# Mutating a minibinder against a Streptomyces SLOG family protein

The target is a SLOG family protein from Streptomyces.

Target sequence: MKILVTGSRDWEDAATVERAIFHALYETKTAHRESVLIHGACPTGADAQAARYATAMGMHVLAVPAQWDRWGKSAGYIRNGEMIDLDPDVCLAFIRSRSRGASMTADLAEKAGIETRRVLA

Starting binder: MSEKEKRKKKIEKLMDEFFDEIMSIKTAEEFKALKEKLRKIVEKVKDPELAEFYKKLVSVGEKAFGGELLNQ

Backbone model:
Amino acid sequence: MKILVTGSRDWEDAATVERAIFHALYETKTAHRESVLIHGACPTGADAQAARYATAMGMHVLAVPAQWDRWGKSAGYIRNGEMIDLDPDVCLAFIRSRSRGASMTADLAEKAGIETRRVLA
Amino acid sequence: MSEKEKRKKKIEKLMDEFFDEIMSIKTAEEFKALKEKLRKIVEKVKDPELAEFYKKLVSVGEKAFGGELLNQ
Repeated sequence: MKILVTGSRDWEDAATVERAIFHALYETKTAHRESVLIHGACPTGADAQAARYATAMGMHVLAVPAQWDRWGKSAGYIRNGEMIDLDPDVCLAFIRSRSRGASMTADLAEKAGIETRRVLA
Repeated sequence: MSEKEKRKKKIEKLMDEFFDEIMSIKTAEEFKALKEKLRKIVEKVKDPELAEFYKKLVSVGEKAFGGELLNQ
């Protein structure tokens, strides 16, 4: 099972991120070791929290960094499309203070037909 | 600044402008028109990095605005 996590850089509640990942695997009867966590390689917020949880629980972790030096201010937008192209089974979006970056990725996933779950703070 | 560095900065500015235009539109009809506008600029400038950027930008735009041509 491939789980895409996106979220605000200032997301604070790691327990909510962890519960959402666990719940998605539980619903599908999927073992952590047989699953992939896809995230945008942000060093803070939901990306970092999800990556820590995934590592601790023995999930595979796939970080997709933005190429800021190459694409400039569109690097995040392009990277988000690259994550959608990995065809995740579910997108978990943790959105604080109406973050446009996290909302944009969730919108892209939903339009691509990916089951998308938004958690707002 | 060398001519190579000046060209690189011009290409980077075009990339930012393309992105700003993509973020300003709201409909599939606007996306189709913008895609064609940007394609013509890419053909005129003839820069391979800008051409690759355009392809990646349009690929994401087609996800956002329902560009079905990629799924054919």

All structures and outcomes here are computed predictions, not laboratory measurements.

## Glu52Tyr and Leu57Ala

What do Glu52Tyr and Leu57Ala do to the starting binder, the first parent?

They are predicted to weaken binding greatly. In binder helix 3, Tyr52 still touches target Trp71 but forfeits the salt bridge to target Arg70. Ala57 trades leucine's packing against target Tyr77 for a backbone hydrogen bond. Either loss could matter.

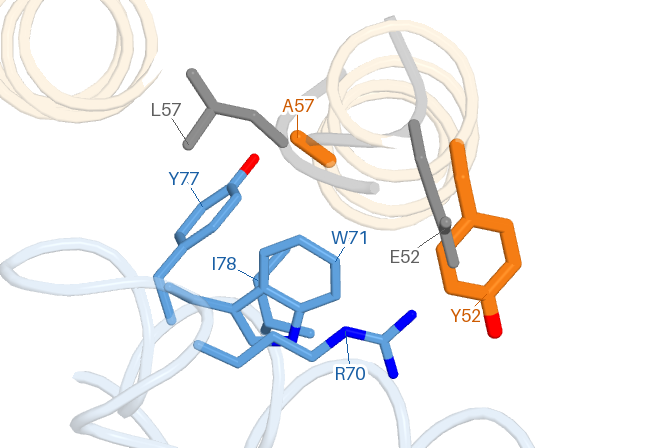
Glu52Tyr and Leu57Ala near target Arg70, Trp71 and Tyr77, with old side chains gray, new ones orange and target residues blue. Dashes in these pictures mark polar contacts in a single prediction; the text follows the consensus of the predictions, so the two can differ.

## Met15Ile and Phe19Tyr

How do Met15Ile and Phe19Tyr fare in helix 1?

Predicted binding is about the same, so the parent stays. Ile15 still meets target Trp71, and Tyr19 keeps phenylalanine's contacts with target Lys73, Ser74 and Tyr77. Similar side chains apparently do similar jobs here.

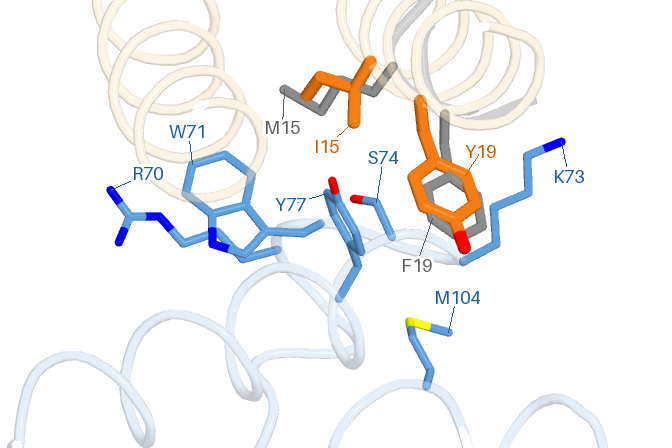
Met15Ile and Phe19Tyr beside target Trp71, Lys73, Ser74 and Tyr77.

## Asp20Gln and Val60Tyr

What follows from Asp20Gln with Val60Tyr?

The variant is predicted to bind much more weakly. Neutral Gln20 loses the salt bridge to target Lys73, although binder Asp16 forms one instead. Tyr60 keeps target Tyr77 and Leu108 but leaves Gly81, where its ring may fit poorly.

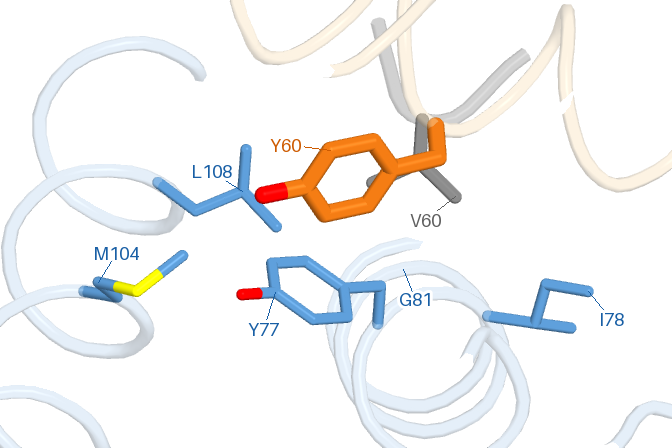
Val60Tyr among target Tyr77, Gly81 and Leu108.

## Phe19Tyr and Gly61Trp

What if Phe19Tyr comes with Gly61Trp?

Binding is predicted to be far weaker, and no reliable bound arrangement emerges. Tyr19 was tolerated earlier, so suspicion falls on Trp61, which adds a bulky ring system where glycine only grazes target Tyr77.

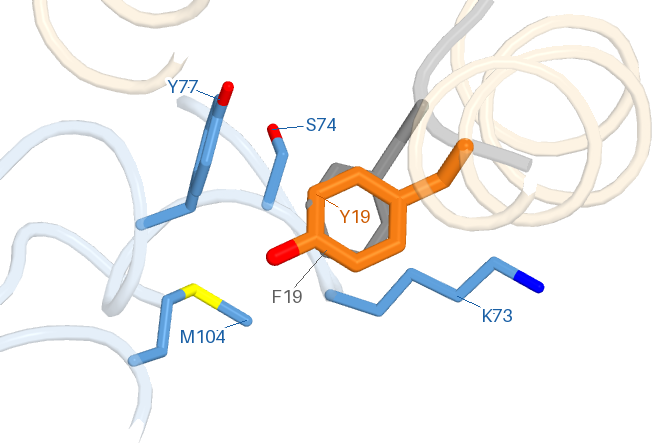
Phe19Tyr laid onto the parent's pose, near target Lys73, Ser74 and Tyr77.

## Glu52Ile and Ala64Ile

How does helix 3 respond to Glu52Ile and Ala64Ile?

Predicted binding hardly moves. Ile52 keeps target Trp71 but loses the bridge to Arg70. Ile64 exchanges a backbone hydrogen bond to target Lys111 for packing against target Tyr77 and Leu108. Gains and losses may cancel.

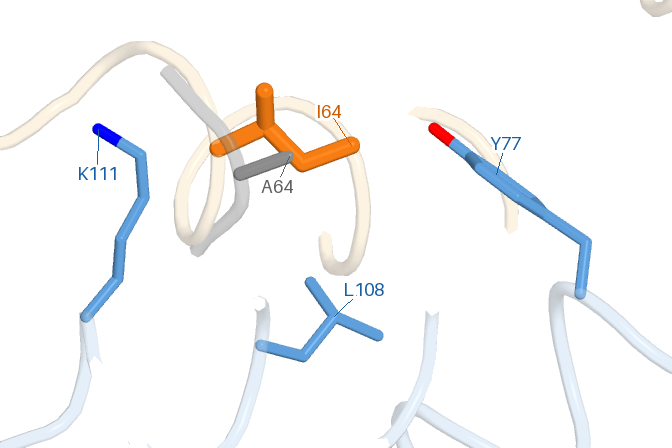
Ala64Ile with target Tyr77, Leu108 and Lys111.

## Ile22Val and Met23Phe

What comes of Ile22Val and Met23Phe in helix 1?

The pair is predicted to weaken binding sharply. Binder residue 22 only brushes target Tyr77 either way. Met23 rests against that ring, whereas Phe23 meets target Arg100 and Met104, seemingly a poor substitute.

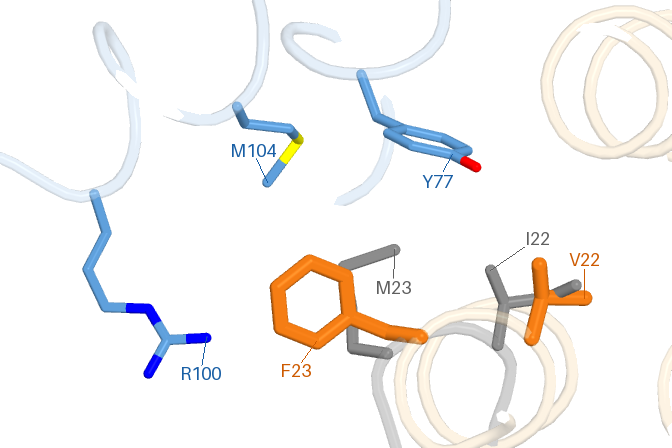
Ile22Val and Met23Phe near target Tyr77, Arg100 and Met104.

## Phe19Gly and Lys63Ile

Where do Phe19Gly and Lys63Ile leave the binder?

It is predicted to bind about as tightly as the parent. Gly19 gives up the ring's packing against target Lys73, Ser74 and Tyr77. Ile63 keeps target Gly81 and Ile84 but loses the salt bridge to Asp85. The contacts do not explain this tolerance.

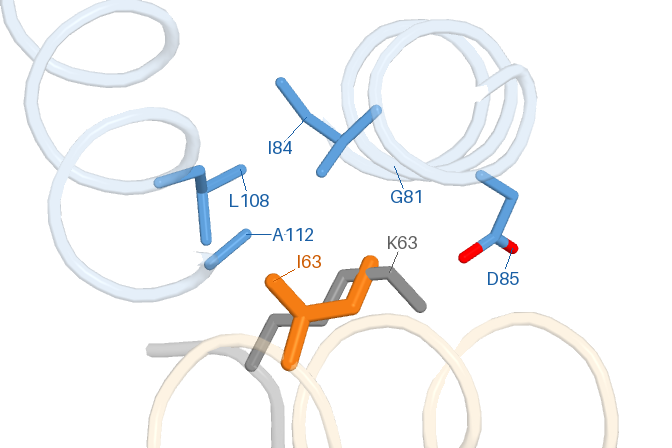
Lys63Ile beside target Gly81, Ile84 and Asp85.

## Val60Thr and Lys63Ile

What happens when Val60Thr accompanies Lys63Ile?

This design is predicted to bind more tightly and becomes the parent. Thr60, similar to valine in shape, keeps target Tyr77, Gly81 and Leu108. Ile63 drops the bridge to target Asp85 but adds Leu108 to its contacts with Gly81 and Ile84. A nonpolar side chain plausibly suits that patch, though neither mutation is tested alone.

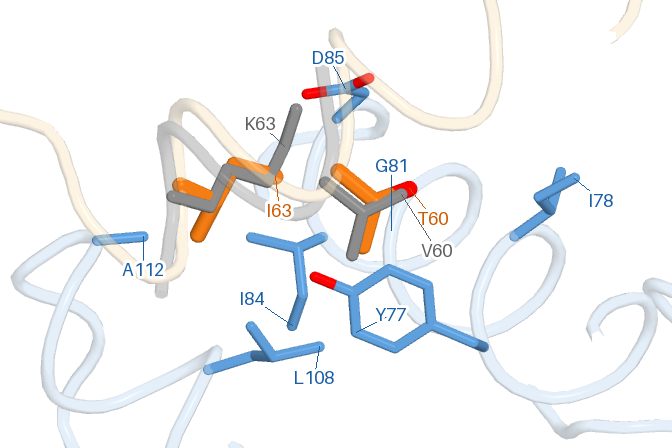
Val60Thr and Lys63Ile facing target Tyr77, Gly81, Ile84 and Leu108.

## Ser59Arg and Ala64Gln

What is the effect of Ser59Arg and Ala64Gln in helix 3?

They are predicted to strengthen binding, and both pass into the new parent. Arg59 forms a salt bridge with target Asp85, which serine scarcely reaches. Gln64 gives up the backbone bond to target Lys111, hydrogen-bonds to target Tyr77 and lies against Tyr77 and Leu108. Binder Thr60 now bonds to the backbone of target Tyr77, and the backbone of binder Gly61 also bonds to that residue. The bridge, this network or both may account for the gain.

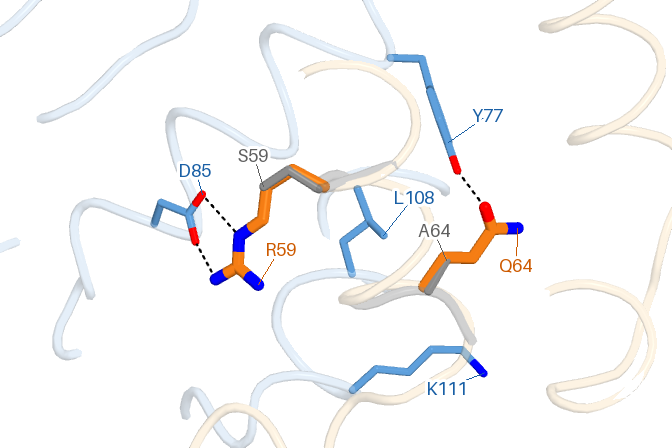
Ser59Arg and Ala64Gln with target Tyr77, Asp85, Leu108 and Lys111.

## Asp20Arg and Met23Lys

How does this parent take Asp20Arg and Met23Lys?

The variant is predicted to bind far more weakly and cannot be placed on the target with confidence. In the parent, Asp20 pairs with target Lys73 and Met23 touches target Tyr77. The added positive charges probably repel that lysine.

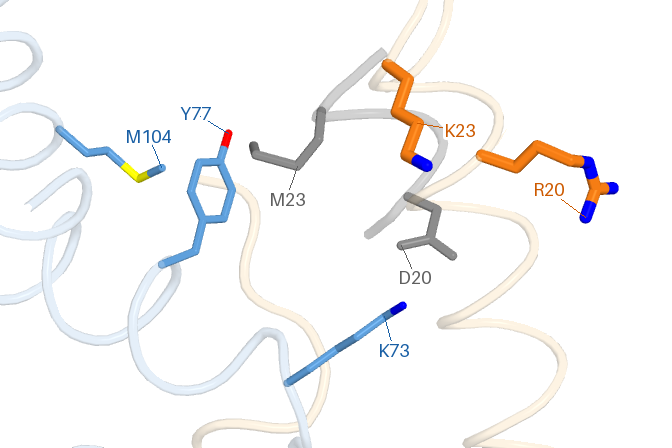
Asp20Arg and Met23Lys laid onto the parent's pose, near target Lys73 and Tyr77.

## Phe19Gly and Glu30Gln

What results from Phe19Gly plus Glu30Gln?

Predicted binding weakens greatly. Gly19 loses its target contacts, the binder shifts, and its Thr60 and Gln64 loosen their hold on target Tyr77. Binder residue 30, in helix 2, has no lasting contact either way, and Gly19 was tolerated earlier, so the cause is unclear.

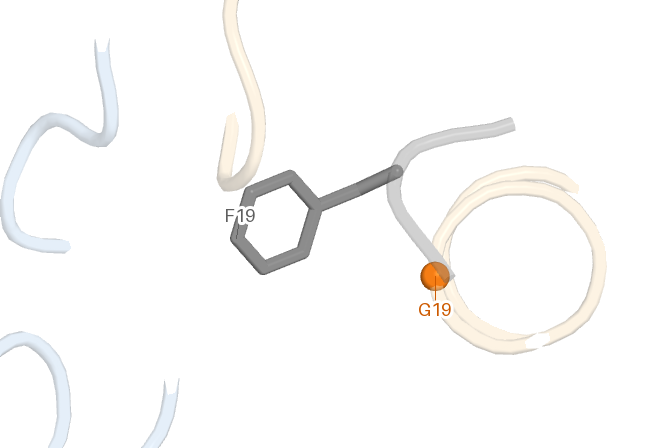
Phe19Gly, with the parent laid onto the variant's pose.

## Asp20Glu and Gly67Glu

What do Asp20Glu and Gly67Glu bring?

They leave predicted binding essentially unchanged. Glu20 preserves the salt bridge to target Lys73, suggesting that either acid serves. Binder Gly67 only skims target Lys111, and glutamate there finds no steady partner.

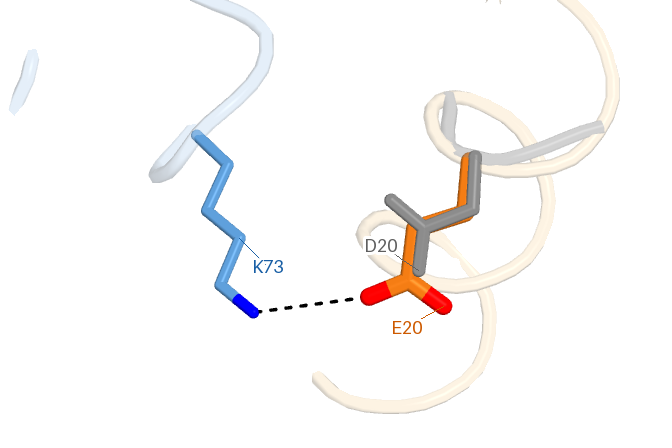
Asp20Glu next to target Lys73.

## Asp20Glu and Glu52Leu

And Asp20Glu together with Glu52Leu?

The variant is predicted to bind much like the parent. Glu20 again pairs with target Lys73. Leu52 loses the bridge to target Arg70 but stays against Trp71, so nonpolar packing may suffice here.

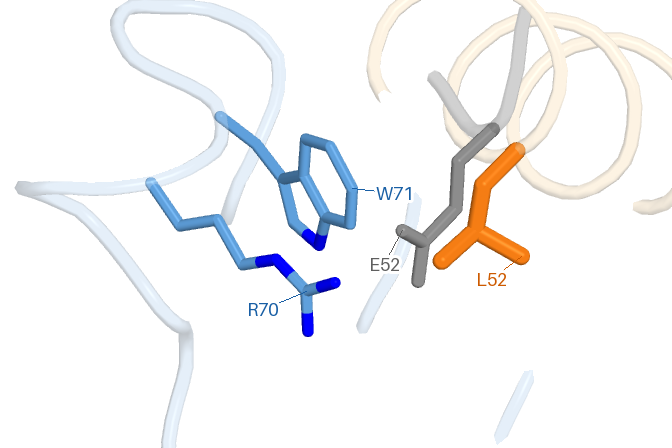
Glu52Leu beside target Arg70 and Trp71.

## Glu29Lys and Leu57Val

How do Glu29Lys and Leu57Val turn out?

Little change in binding is predicted. Binder residue 29, in helix 2, makes no steady contact before or after. Val57 keeps target Tyr77 and adds Ile78, so a somewhat smaller hydrophobic side chain seems adequate.

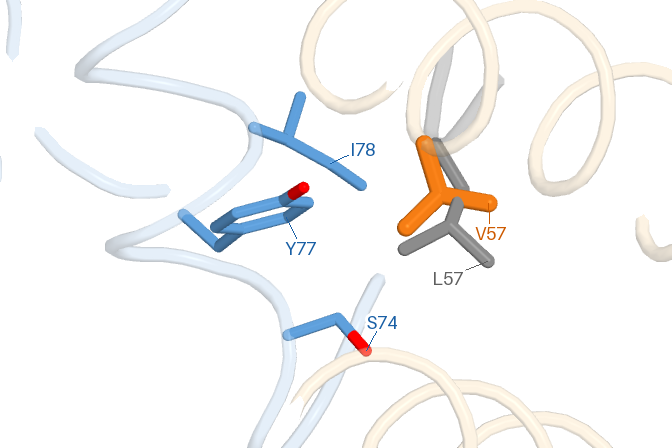
Leu57Val near target Ser74, Tyr77 and Ile78.

## Asp20Asn and Leu57Lys

What about Asp20Asn with Leu57Lys?

These mutations are predicted to weaken binding severely, leaving no dependable pose. Asn20 removes the charge that pairs with target Lys73, while Lys57 puts a charge where leucine meets target Tyr77. Either could be responsible.

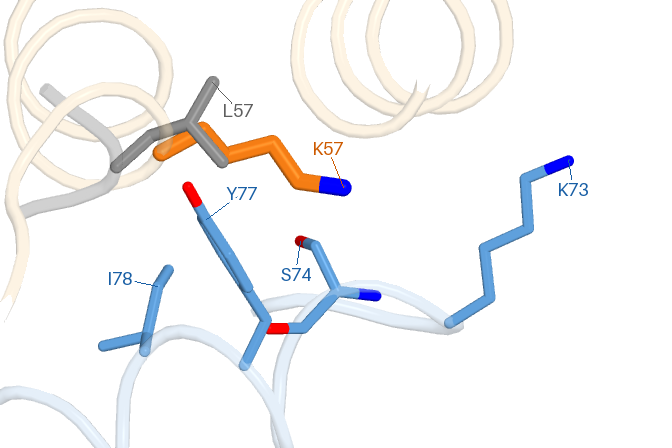
Leu57Lys laid onto the parent's pose, near target Tyr77 and Ile78.

## Phe19Gly and Gly61Ala

What does pairing Phe19Gly with Gly61Ala do?

Predicted binding stays roughly level. Gly19 again sheds the ring's packing and merely grazes target Ser74. Ala61 retains the backbone hydrogen bond to target Tyr77, suggesting room for a methyl group, though probably not for tryptophan.

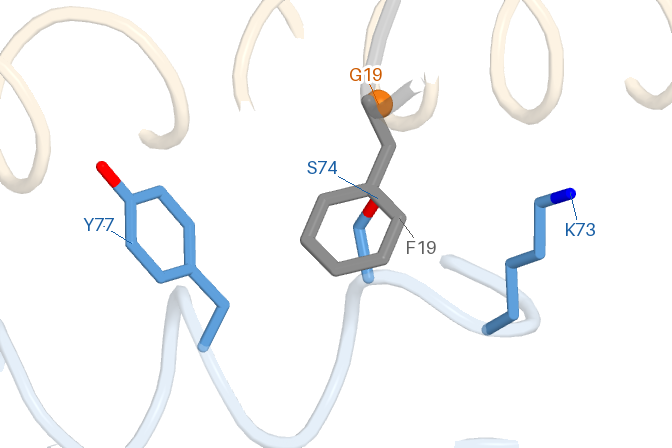
Phe19Gly with target Lys73, Ser74 and Tyr77.

## Glu52Lys and Thr60Ile

How do Glu52Lys and Thr60Ile affect the binder?

It is predicted to bind more weakly. Lys52 replaces a salt bridge with a like charge beside target Arg70. Ile60 adds contact with target Ile78 but lacks the hydroxyl for bonding to the Tyr77 backbone, and binder Gly61 loses its hydrogen bond too. Repulsion and lost bonds may both contribute.

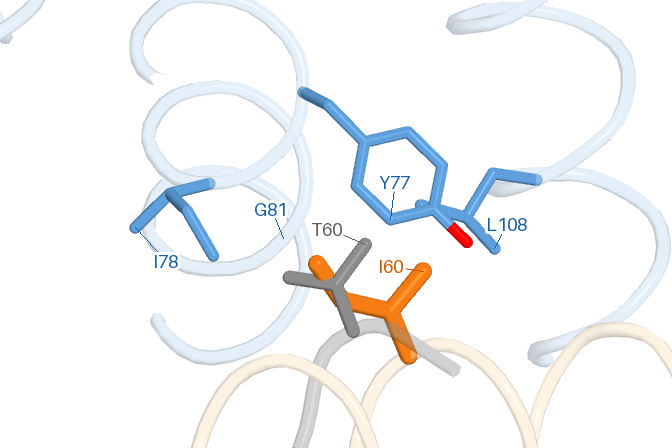
Thr60Ile among target Tyr77, Ile78, Gly81 and Leu108.

## Phe19Gly and Lys46Gly

What is the outcome of Phe19Gly with Lys46Gly?

Binding is predicted to be about unchanged. Binder loop residue 46 has no steady target contact in either form, and Gly19 only brushes target Ser74. The Phe19 ring thus appears dispensable in most pairings, despite its contacts.

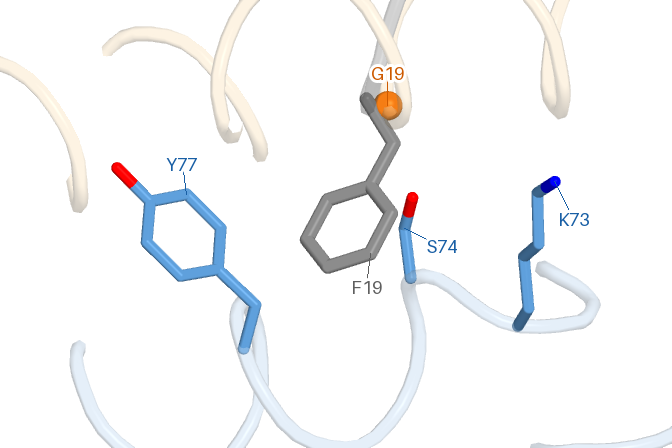
Phe19Gly near target Lys73, Ser74 and Tyr77.

## The resulting design

The best design carries Ser59Arg, Val60Thr, Lys63Ile and Ala64Gln. It is predicted to bind more tightly than the starting binder, through a confidently modelled interface.

Final sequence: MSEKEKRKKKIEKLMDEFFDEIMSIKTAEEFKALKEKLRKIVEKVKDPELAEFYKKLVRTGEIQFGGELLNQ

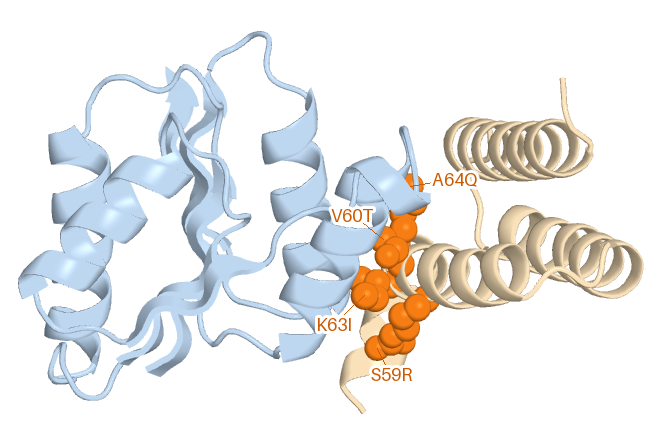
The final complex, with the target pale blue, the binder pale orange and the mutated side chains as orange spheres.

## What does this target want from a binder?

The predictions favor surrounding target Tyr77 with hydrophobic side chains at binder positions 23 and 57, hydrogen-bonding Thr60 and Gln64, and a small residue at 61. Binder Ile63 suits target Ile84 and Leu108. Binder Phe53 and Lys56 cover target Trp71 and Ile78, though no trial varies them.

They also favor complementary charges: an acid at binder position 20 for target Lys73, and arginine at 59 for target Asp85. Binder position 52, by target Arg70 and Trp71, accepts glutamate, leucine or isoleucine.

In the binder, the predictions argue against losing the acid at 20, lysine at 23, 52 or 57, alanine at 57, and aromatic rings at 23, 52, 60 or 61. Because the mutations come in pairs, each of these preferences is an inference.